Designing a minibinder for a Uma2 family endonuclease

Target, a Uma2 family endonuclease (possibly one domain of it) from unclassified Bacteroidota: MPVTQAASDYEKERGKPMPSWNHGKIQANLIGALLQHRDQYDVISELSLELEDLRATPDICLYPKRPMDLTRDTLRVEEPPHLAVEIVSSTQRTQDLVDKIRNLINAGTGSCWLVQPATRSITVYGADMQPRTFSEGVIRDEALEGVEVSVAEVFGEA

Starting binder: NEEELEGLSAEEALEILEQFKEALPGTEGNPAKLMKNFIEFMKKVFANGDLYDEEEKEEFEELAENIIEQYEQLLEEEEEEEQ

The two are predicted to dock like this:
């Protein structure tokens, strides 16, 4: 069962399932939408975080824009992002994901977006942990002033 | 070729229904789109009904009824706020 063992090792190291076609395409669409705001934010995929006692690798992170220094690299970032995005697979339990989001928020993350392909919706969690779910239209998040993301664009319907 | 259709176990289908149930109360704006997505999902479940036994189908139906009831309550709340 080498494929099963490789997937288990991946999940243990990253705290999430292996990506799928839909996961990868949705992630790419969302990155594309977020890159419209690259004057304000660095959009970073698959960044490893070490926030106090929390290790996570969100699908996408946003940080305030800063100059890139290619002679210096950081493997595990200790500063919380302004946004952490999690794209759900059908093998993940909703309660486990909400717990992970709560941990990210408690560790200082500004906002978390839970992207749910099966429902075609995106739920925004801020500091109050009150879910705000978008299934159409444009997402606006108070933690990310000026950022607008079309739900239809994320799910390949635009 | 039915393997693509069988990629969704009963447990996975129930979890997707739970995702709809949890997403509905927090919906920003009009929940109608989420409900359309839910109806489309339920159509797929029923179209593949021979993949599930009767007990699993009853679980699907019970959770779907809860989701519909929540939606009806949201419609009543929206109607009251407009008065």
């Amino acid at each position: 069962m080498p494929v099963t063992q490789a997937a288990s090792d991946y999940e243990k190291e990253r705290g999430k399932p292996m990506p799928s076609w839909n996961h990868g395409k949705i992630q790419a669409n969302l990155i594309g939408a977020l890159l419209q705001h690259r004057d304000q934010y660095d959009v970073i995929s698959e960044l490893s975080l070490e926030l106090e006692d929390l290790r996570a690798t969100p699908d996408i992170c946003l940080y305030p824009k800063r100059p890139m220094d290619l002679t210096r690299d950081t493997l595990r970032v200790e500063e919380p992002p302004h946004l952490a995005v999690e794209i759900v697979s059908s093998t993940q339990r909703t309660q486990d994901l909400v717990d992970k989001i709560r941990n990210l928020i408690n560790a200082g993350t500004g906002s978390c977006w839970l992207v749910q392909p099966a429902t075609r919706s995106i739920t925004v969690y801020g500091a109050d942990m009150q879910p705000r779910t978008f299934s159409e239209g444009v997402i606006r998040d108070e933690a990310l002033e000026g950022v607008e993301v079309s739900v239809a664009e994320v799910f390949g319907e635009a | 070729n039915e393997e693509e259709l069988e990629g969704l176990s009963a447990e996975e289908a129930l979890e997707i229904l739970e995702q709809f149930k949890e997403a509905l109360p927090g919906t920003e704006g009009n929940p109608a789109k989420l409900m359309k997505n839910f109806i489309e999902f339920m159509k797929k479940v029923f179209a593949n009904g021979d993949l599930y036994d009767e007990e699993e189908k009853e679980e699907f139906e019970e959770l779907a009824e809860n989701i519909i009831e929540q939606y009806e309550q949201l419609l009543e709340e929206e109607e009251e706020e407009e008065q």

The binder is 83 residues long, and any residue numbered higher belongs to the target. Its first helix lies against target R93, T94, A118 and T119. The following loop makes backbone hydrogen bonds with the strand at T133, and its second helix meets T119, R120, S135 and E136. All structures here are computed, and every verdict on binding comes from a prediction of interface quality, not a measurement.

1. Q: Binder T27, in the loop, only grazes target T133. What does T27->I do? A: Predicted binding is improved, and the replacement is carried forward. I27 and its neighbor E28 both pack against T133, and binder K33 no longer sits near the like-charged R120. The larger nonpolar side chain probably seats the loop more snugly on the strand.

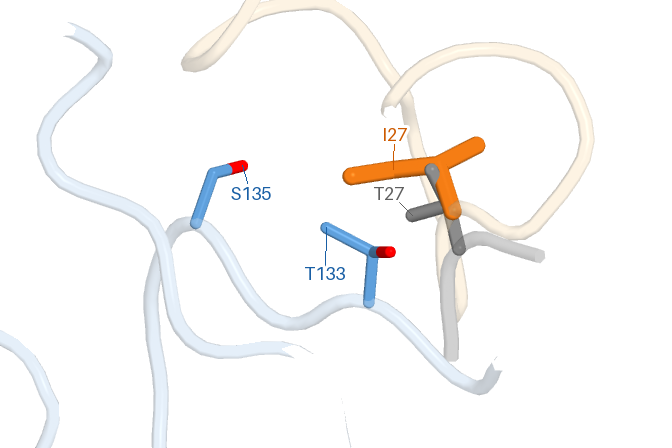
T27->I beside target T133 and S135, with the old side chain gray, the new one orange and target residues blue. Only one of the repeated predictions is pictured each time, with dashes for its possible hydrogen bonds; the description keeps to bonds found in a majority of the models.

2. Q: E40, in the second helix, forms a salt bridge with target R120. How does E40->D fare? A: It ranks lower and is dropped. D40 has no lasting contact, and binder N37 loses its hydrogen bond to R120. Aspartate keeps the charge but is a carbon shorter, and in this design it seems to fall short.

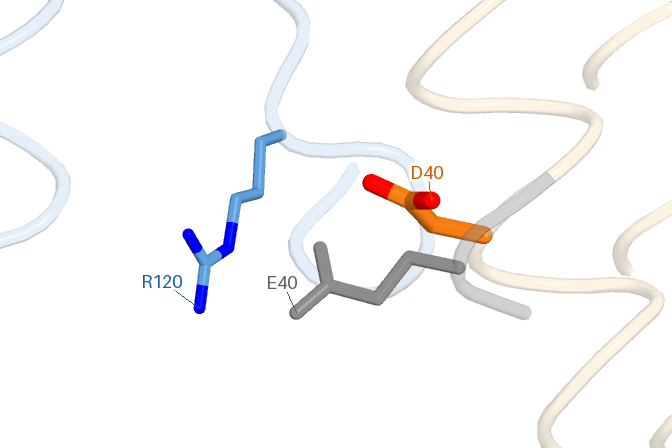
E40->D with target R120.

3. Q: I16 packs against target A118, A23 lightly brushes S121 and T133, and E40 pairs with R120. What follows from I16->N, A23->P and E40->Q together? A: The variant is expected to be a much weaker binder and is discarded. No reliable bound arrangement emerges. Losing a nonpolar contact, putting proline in a helix and removing a charge could each contribute.

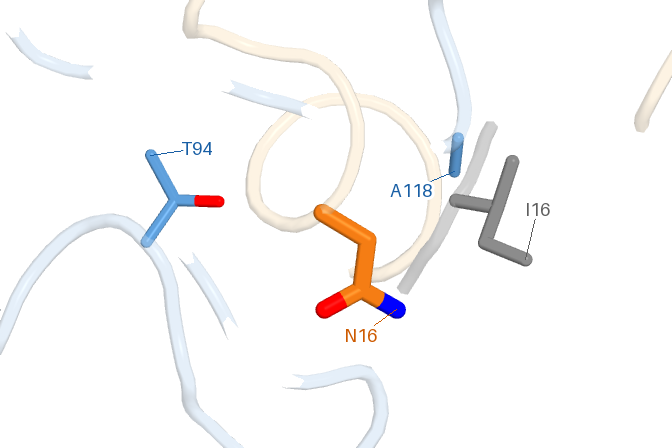
I16->N near target T94 and A118, overlaid on the earlier design's pose.

4. Q: A23 skims S121 and T133, G26 hydrogen-bonds to T133 backbone to backbone, and D50 has no regular target contact. What about A23->N, G26->H and D50->G? A: This variant ranks higher and becomes the best design so far, with all three replacements kept. N23 hydrogen-bonds to Q116 and S121 and packs against T133. H26 retains the backbone bond and rests on P131, while G50 stays out of contact. Binder Q19 gains a hydrogen bond to T94, although K33 is again close to R120. Filling out the small residues at 23 and 26 plausibly helps, but no single replacement can be credited.

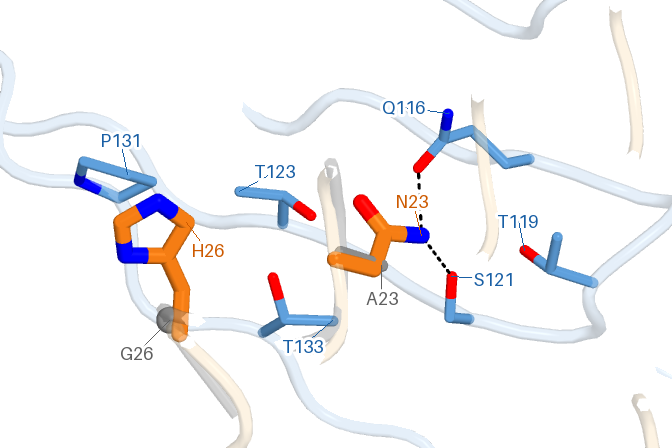
A23->N and G26->H with target Q116, T119, S121, T123, P131 and T133.

5. Q: Q19, in the first helix, hydrogen-bonds to T94 and lies against Q116. What is the effect of Q19->Y? A: It is predicted to diminish binding sharply, so Q19 stays. The variant cannot be placed on the target with confidence. A rigid ring may be too bulky where a slim, flexible amide fits.

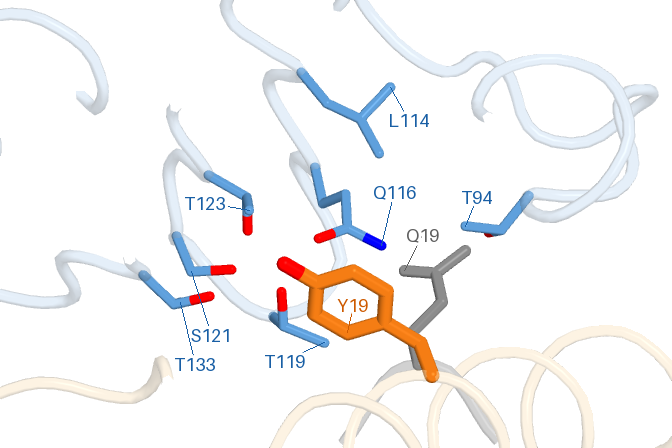
Q19->Y among target T94, L114, Q116 and T119, overlaid on the earlier design's pose.

6. Q: K57, in the third helix, makes no persistent target contact. What does K57->R do? A: Predicted binding is essentially unchanged, and K57 is retained. R57 makes no such contact either, as might be expected of a like-for-like swap away from the interface.

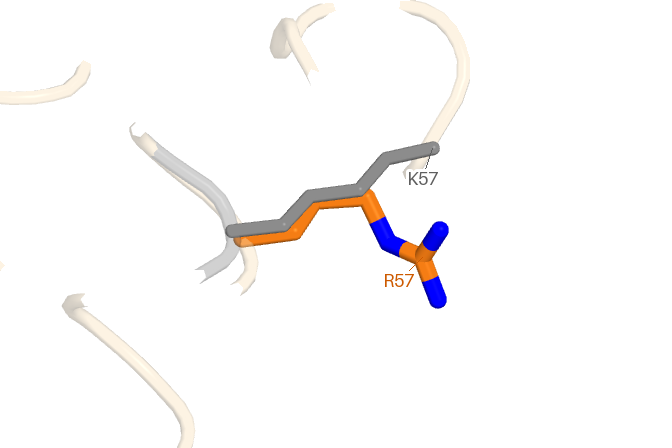
K57->R, with no target residue near enough to draw.

7. Q: I27 packs against T133. How does I27->V compare? A: It ranks about level, and I27 stays. V27 also packs against T133, suggesting that either branched nonpolar side chain can serve.

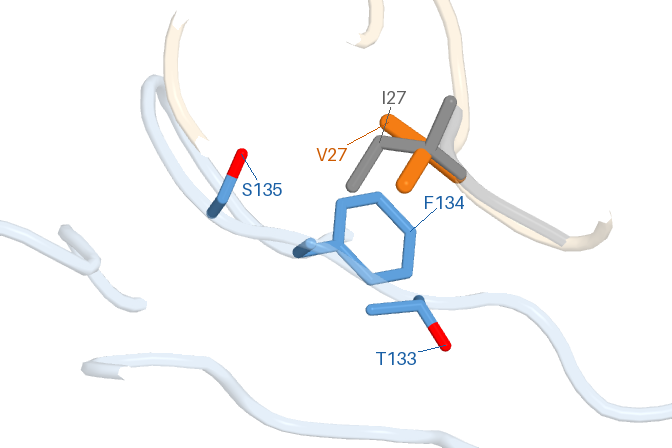
I27->V beside target T133, F134 and S135.

8. Q: E12 just reaches S90, I16 rests on A118, and N37 hydrogen-bonds to the T119 backbone and to R120, against which it also packs. What comes of E12->R, I16->E and N37->Y? A: Predicted binding is greatly reduced, and none is adopted. R12 hydrogen-bonds to the S90 backbone, E16 still lies on A118, and Y37 bonds to R120 and E157. However, the bond to T119 goes, K33 loses E136 and its salt bridge with E157, and L34 leaves S135. The tyrosine may displace the second helix, or a charge may be unwelcome against nonpolar A118. Either way, the new hydrogen bonds do not compensate.

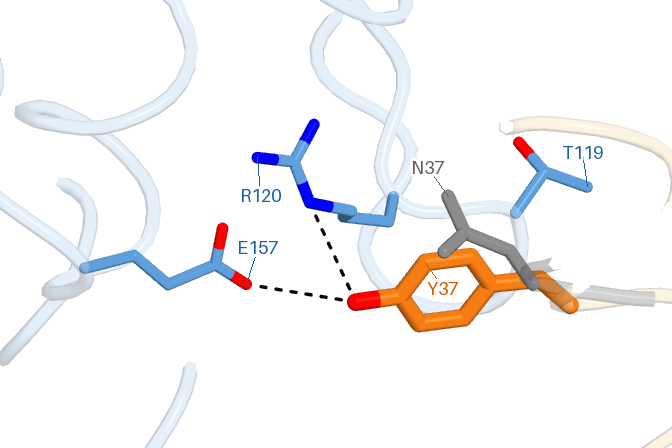
N37->Y with target T119, R120 and E157.

9. Q: E40 still forms its salt bridge with R120. What does E40->D do now that the replacements from variant 4 are present? A: This time the ranking hardly moves, and E40 is kept. D40 holds the salt bridge, unlike in variant 2. The shorter acid appears adequate when the surrounding structure lets it reach R120.

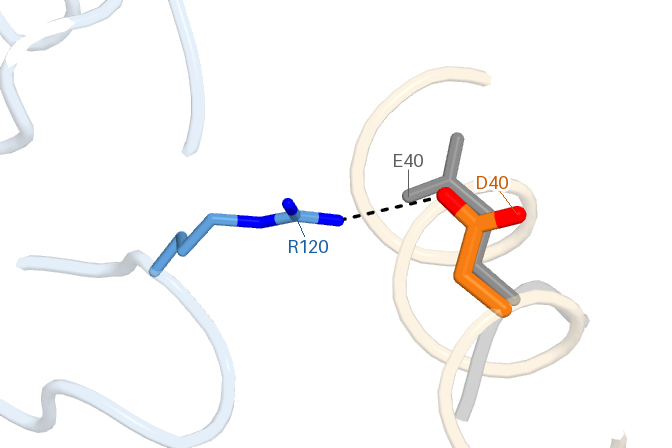
E40->D beside target R120.

10. Q: E2, at the binder's N-terminal end, has no stable contact with the target. How does E2->S fare? A: Predicted binding stays about the same, and the replacement is not taken up. S2 is also out of contact, so this charge probably matters little to the interface.

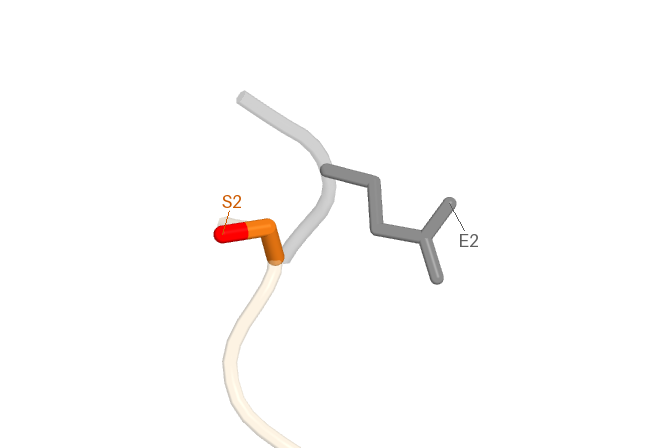
E2->S, with no target residue within drawing range.

11. Q: Loop residue E28 lies along R132, T133 and F134 and shares a backbone hydrogen bond with T133. What happens with E28->Y? A: A far weaker binder is expected, so E28 remains. The prediction yields no trustworthy complex, leaving no contacts to explain the result. The ring might crowd the strand, or the negative charge near R132 might be missed.

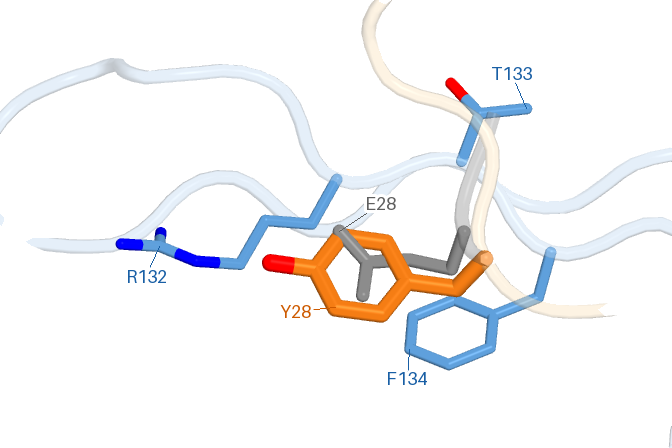
E28->Y with target R132, T133 and F134.

12. Q: F20 packs against T119, I27 against T133, and E28 against the strand from R132 to F134. What do F20->V, I27->V and E28->P do together? A: The variant ranks much lower and is set aside. Its position on the target is uncertain. Since V27 alone is tolerated, suspicion falls on the others: valine offers T119 less surface than phenylalanine, and proline lacks the backbone NH that position 28 may need for pairing with T133.

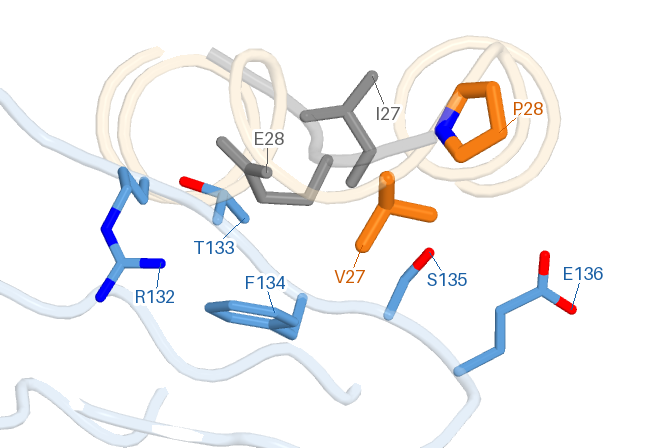
E28->P and I27->V along target R132 to E136, overlaid on the earlier design's pose.

13. Q: H26 rests on P131, and its backbone hydrogen-bonds to that of T133. What is the effect of H26->P? A: Predicted binding is steeply reduced, and H26 is retained. No convincing binding mode is found. Glycine and histidine both support the backbone bond, so proline's constrained backbone, which cannot donate a hydrogen bond, is the likely problem.

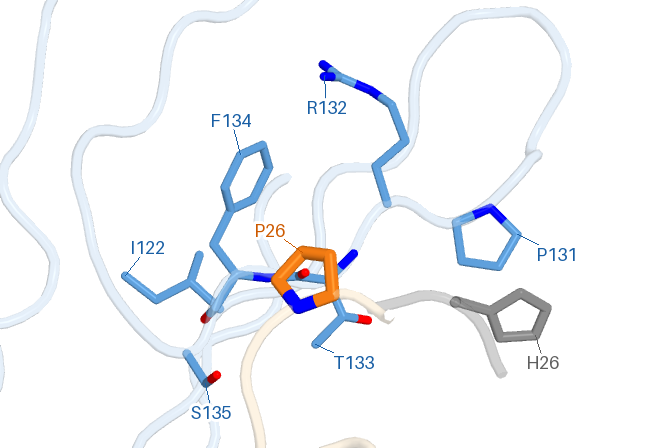
H26->P near target P131, R132 and T133, overlaid on the earlier design's pose.

14. Q: Q19 touches T94 and Q116, I27 packs against T133, and E40 pairs with R120. How do Q19->F, I27->V and E40->D fare? A: The set is predicted to diminish binding greatly and is not kept. F19 packs against T94, V98, L114 and Q116, but the binder shifts. E15 loses its hydrogen bonds to T94, I16 leaves A118, and D40 loses R120, while V27 stays on T133. New salt bridges, E15 with R93 and K33 with E136, and packing of F20 on T133 do not make up for this. V27 and D40 are each tolerated alone in this design, which points to the ring at 19, as in variant 5.

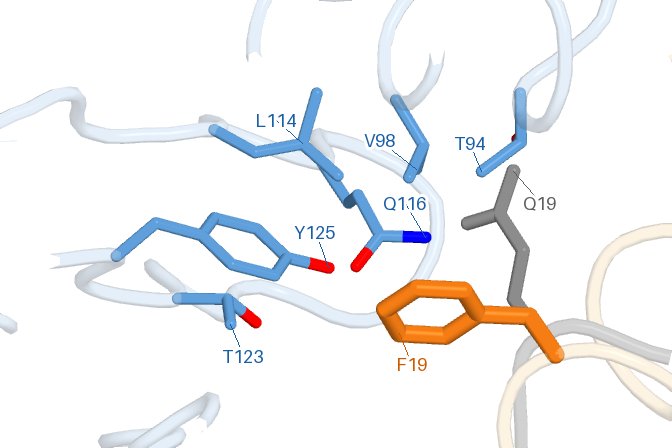
Q19->F with target T94, V98, L114 and Q116, the old binder overlaid on the new pose.

15. Q: N23 hydrogen-bonds to Q116 and S121 and packs against T133. What does N23->R do? A: It ranks much the same, and N23 stays. R23 packs against Q116 and T133 and hydrogen-bonds to T123 and Y125 instead. This polar surface seems to offer alternative partners to side chains of different lengths.

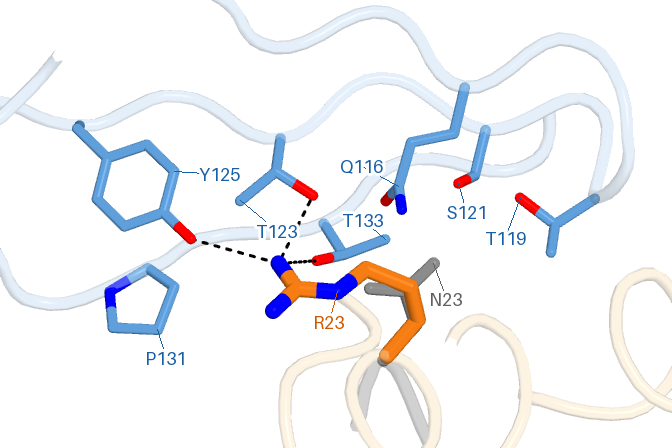
N23->R with target Q116, S121, T123, Y125 and T133.

16. Q: E15 hydrogen-bonds to T94, including its backbone, F20 packs against T119, and H26 contacts P131 and T133. What follows from E15->Q, F20->N and H26->V? A: Predicted binding drops a long way, and the variant is discarded. It settles into no dependable pose. A poorer hydrogen-bond acceptor at 15, a lost ring at 20 and a branched residue at 26 are all possible causes, which this variant cannot separate.

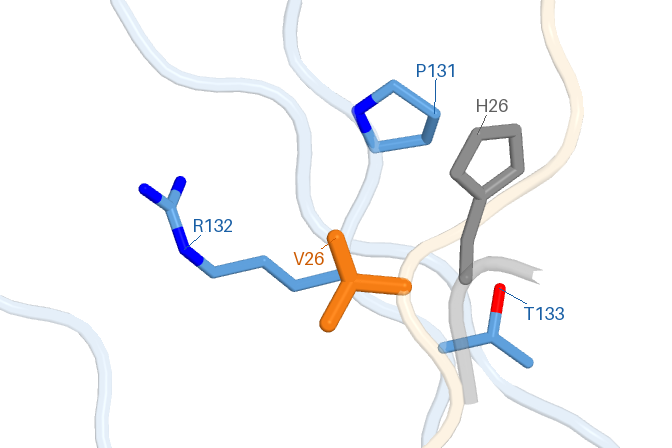
H26->V with target P131, R132 and T133.

The best design overall is variant 4, carrying A23->N, G26->H, T27->I and D50->G. It ranks far higher than the start, and its interface is predicted with confidence.

Final binder: NEEELEGLSAEEALEILEQFKENLPHIEGNPAKLMKNFIEFMKKVFANGGLYDEEEKEEFEELAENIIEQYEQLLEEEEEEEQ

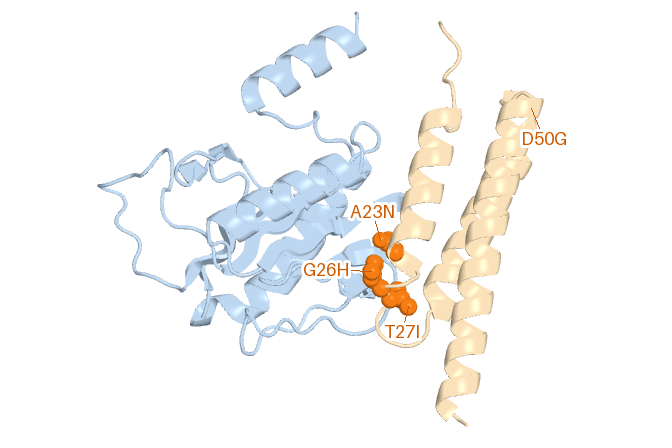
The whole final complex, with the target pale blue, the binder pale orange and side chains that differ from the start as orange spheres.

What does this target want? The predictions favor a binder loop whose backbone pairs with target T133 at positions 26 and 28. Between them, they favor isoleucine or valine at 27. Histidine at 26 adds packing on P131, and glutamate at 28 suits the strand around R132. Avoid proline in this pairing segment and tyrosine at 28.

In the first helix, the predictions favor glutamine over an aromatic ring at 19, and a hydrogen-bonding side chain, asparagine or arginine, at 23. E15 on T94, nonpolar I16 on A118 and aromatic F20 on T119 look worth keeping, though they are only ever replaced in combination.

In the second helix, they favor an acid at 40 that reaches R120, with glutamate doing so more reliably than aspartate. N37 bridges T119 and R120, while K33 and L34 meet the loop around S135 and K33 pairs with E157, though their separate contributions are untested. Above all, the predictions disfavor gaining new contacts at the cost of dislodging the established ones.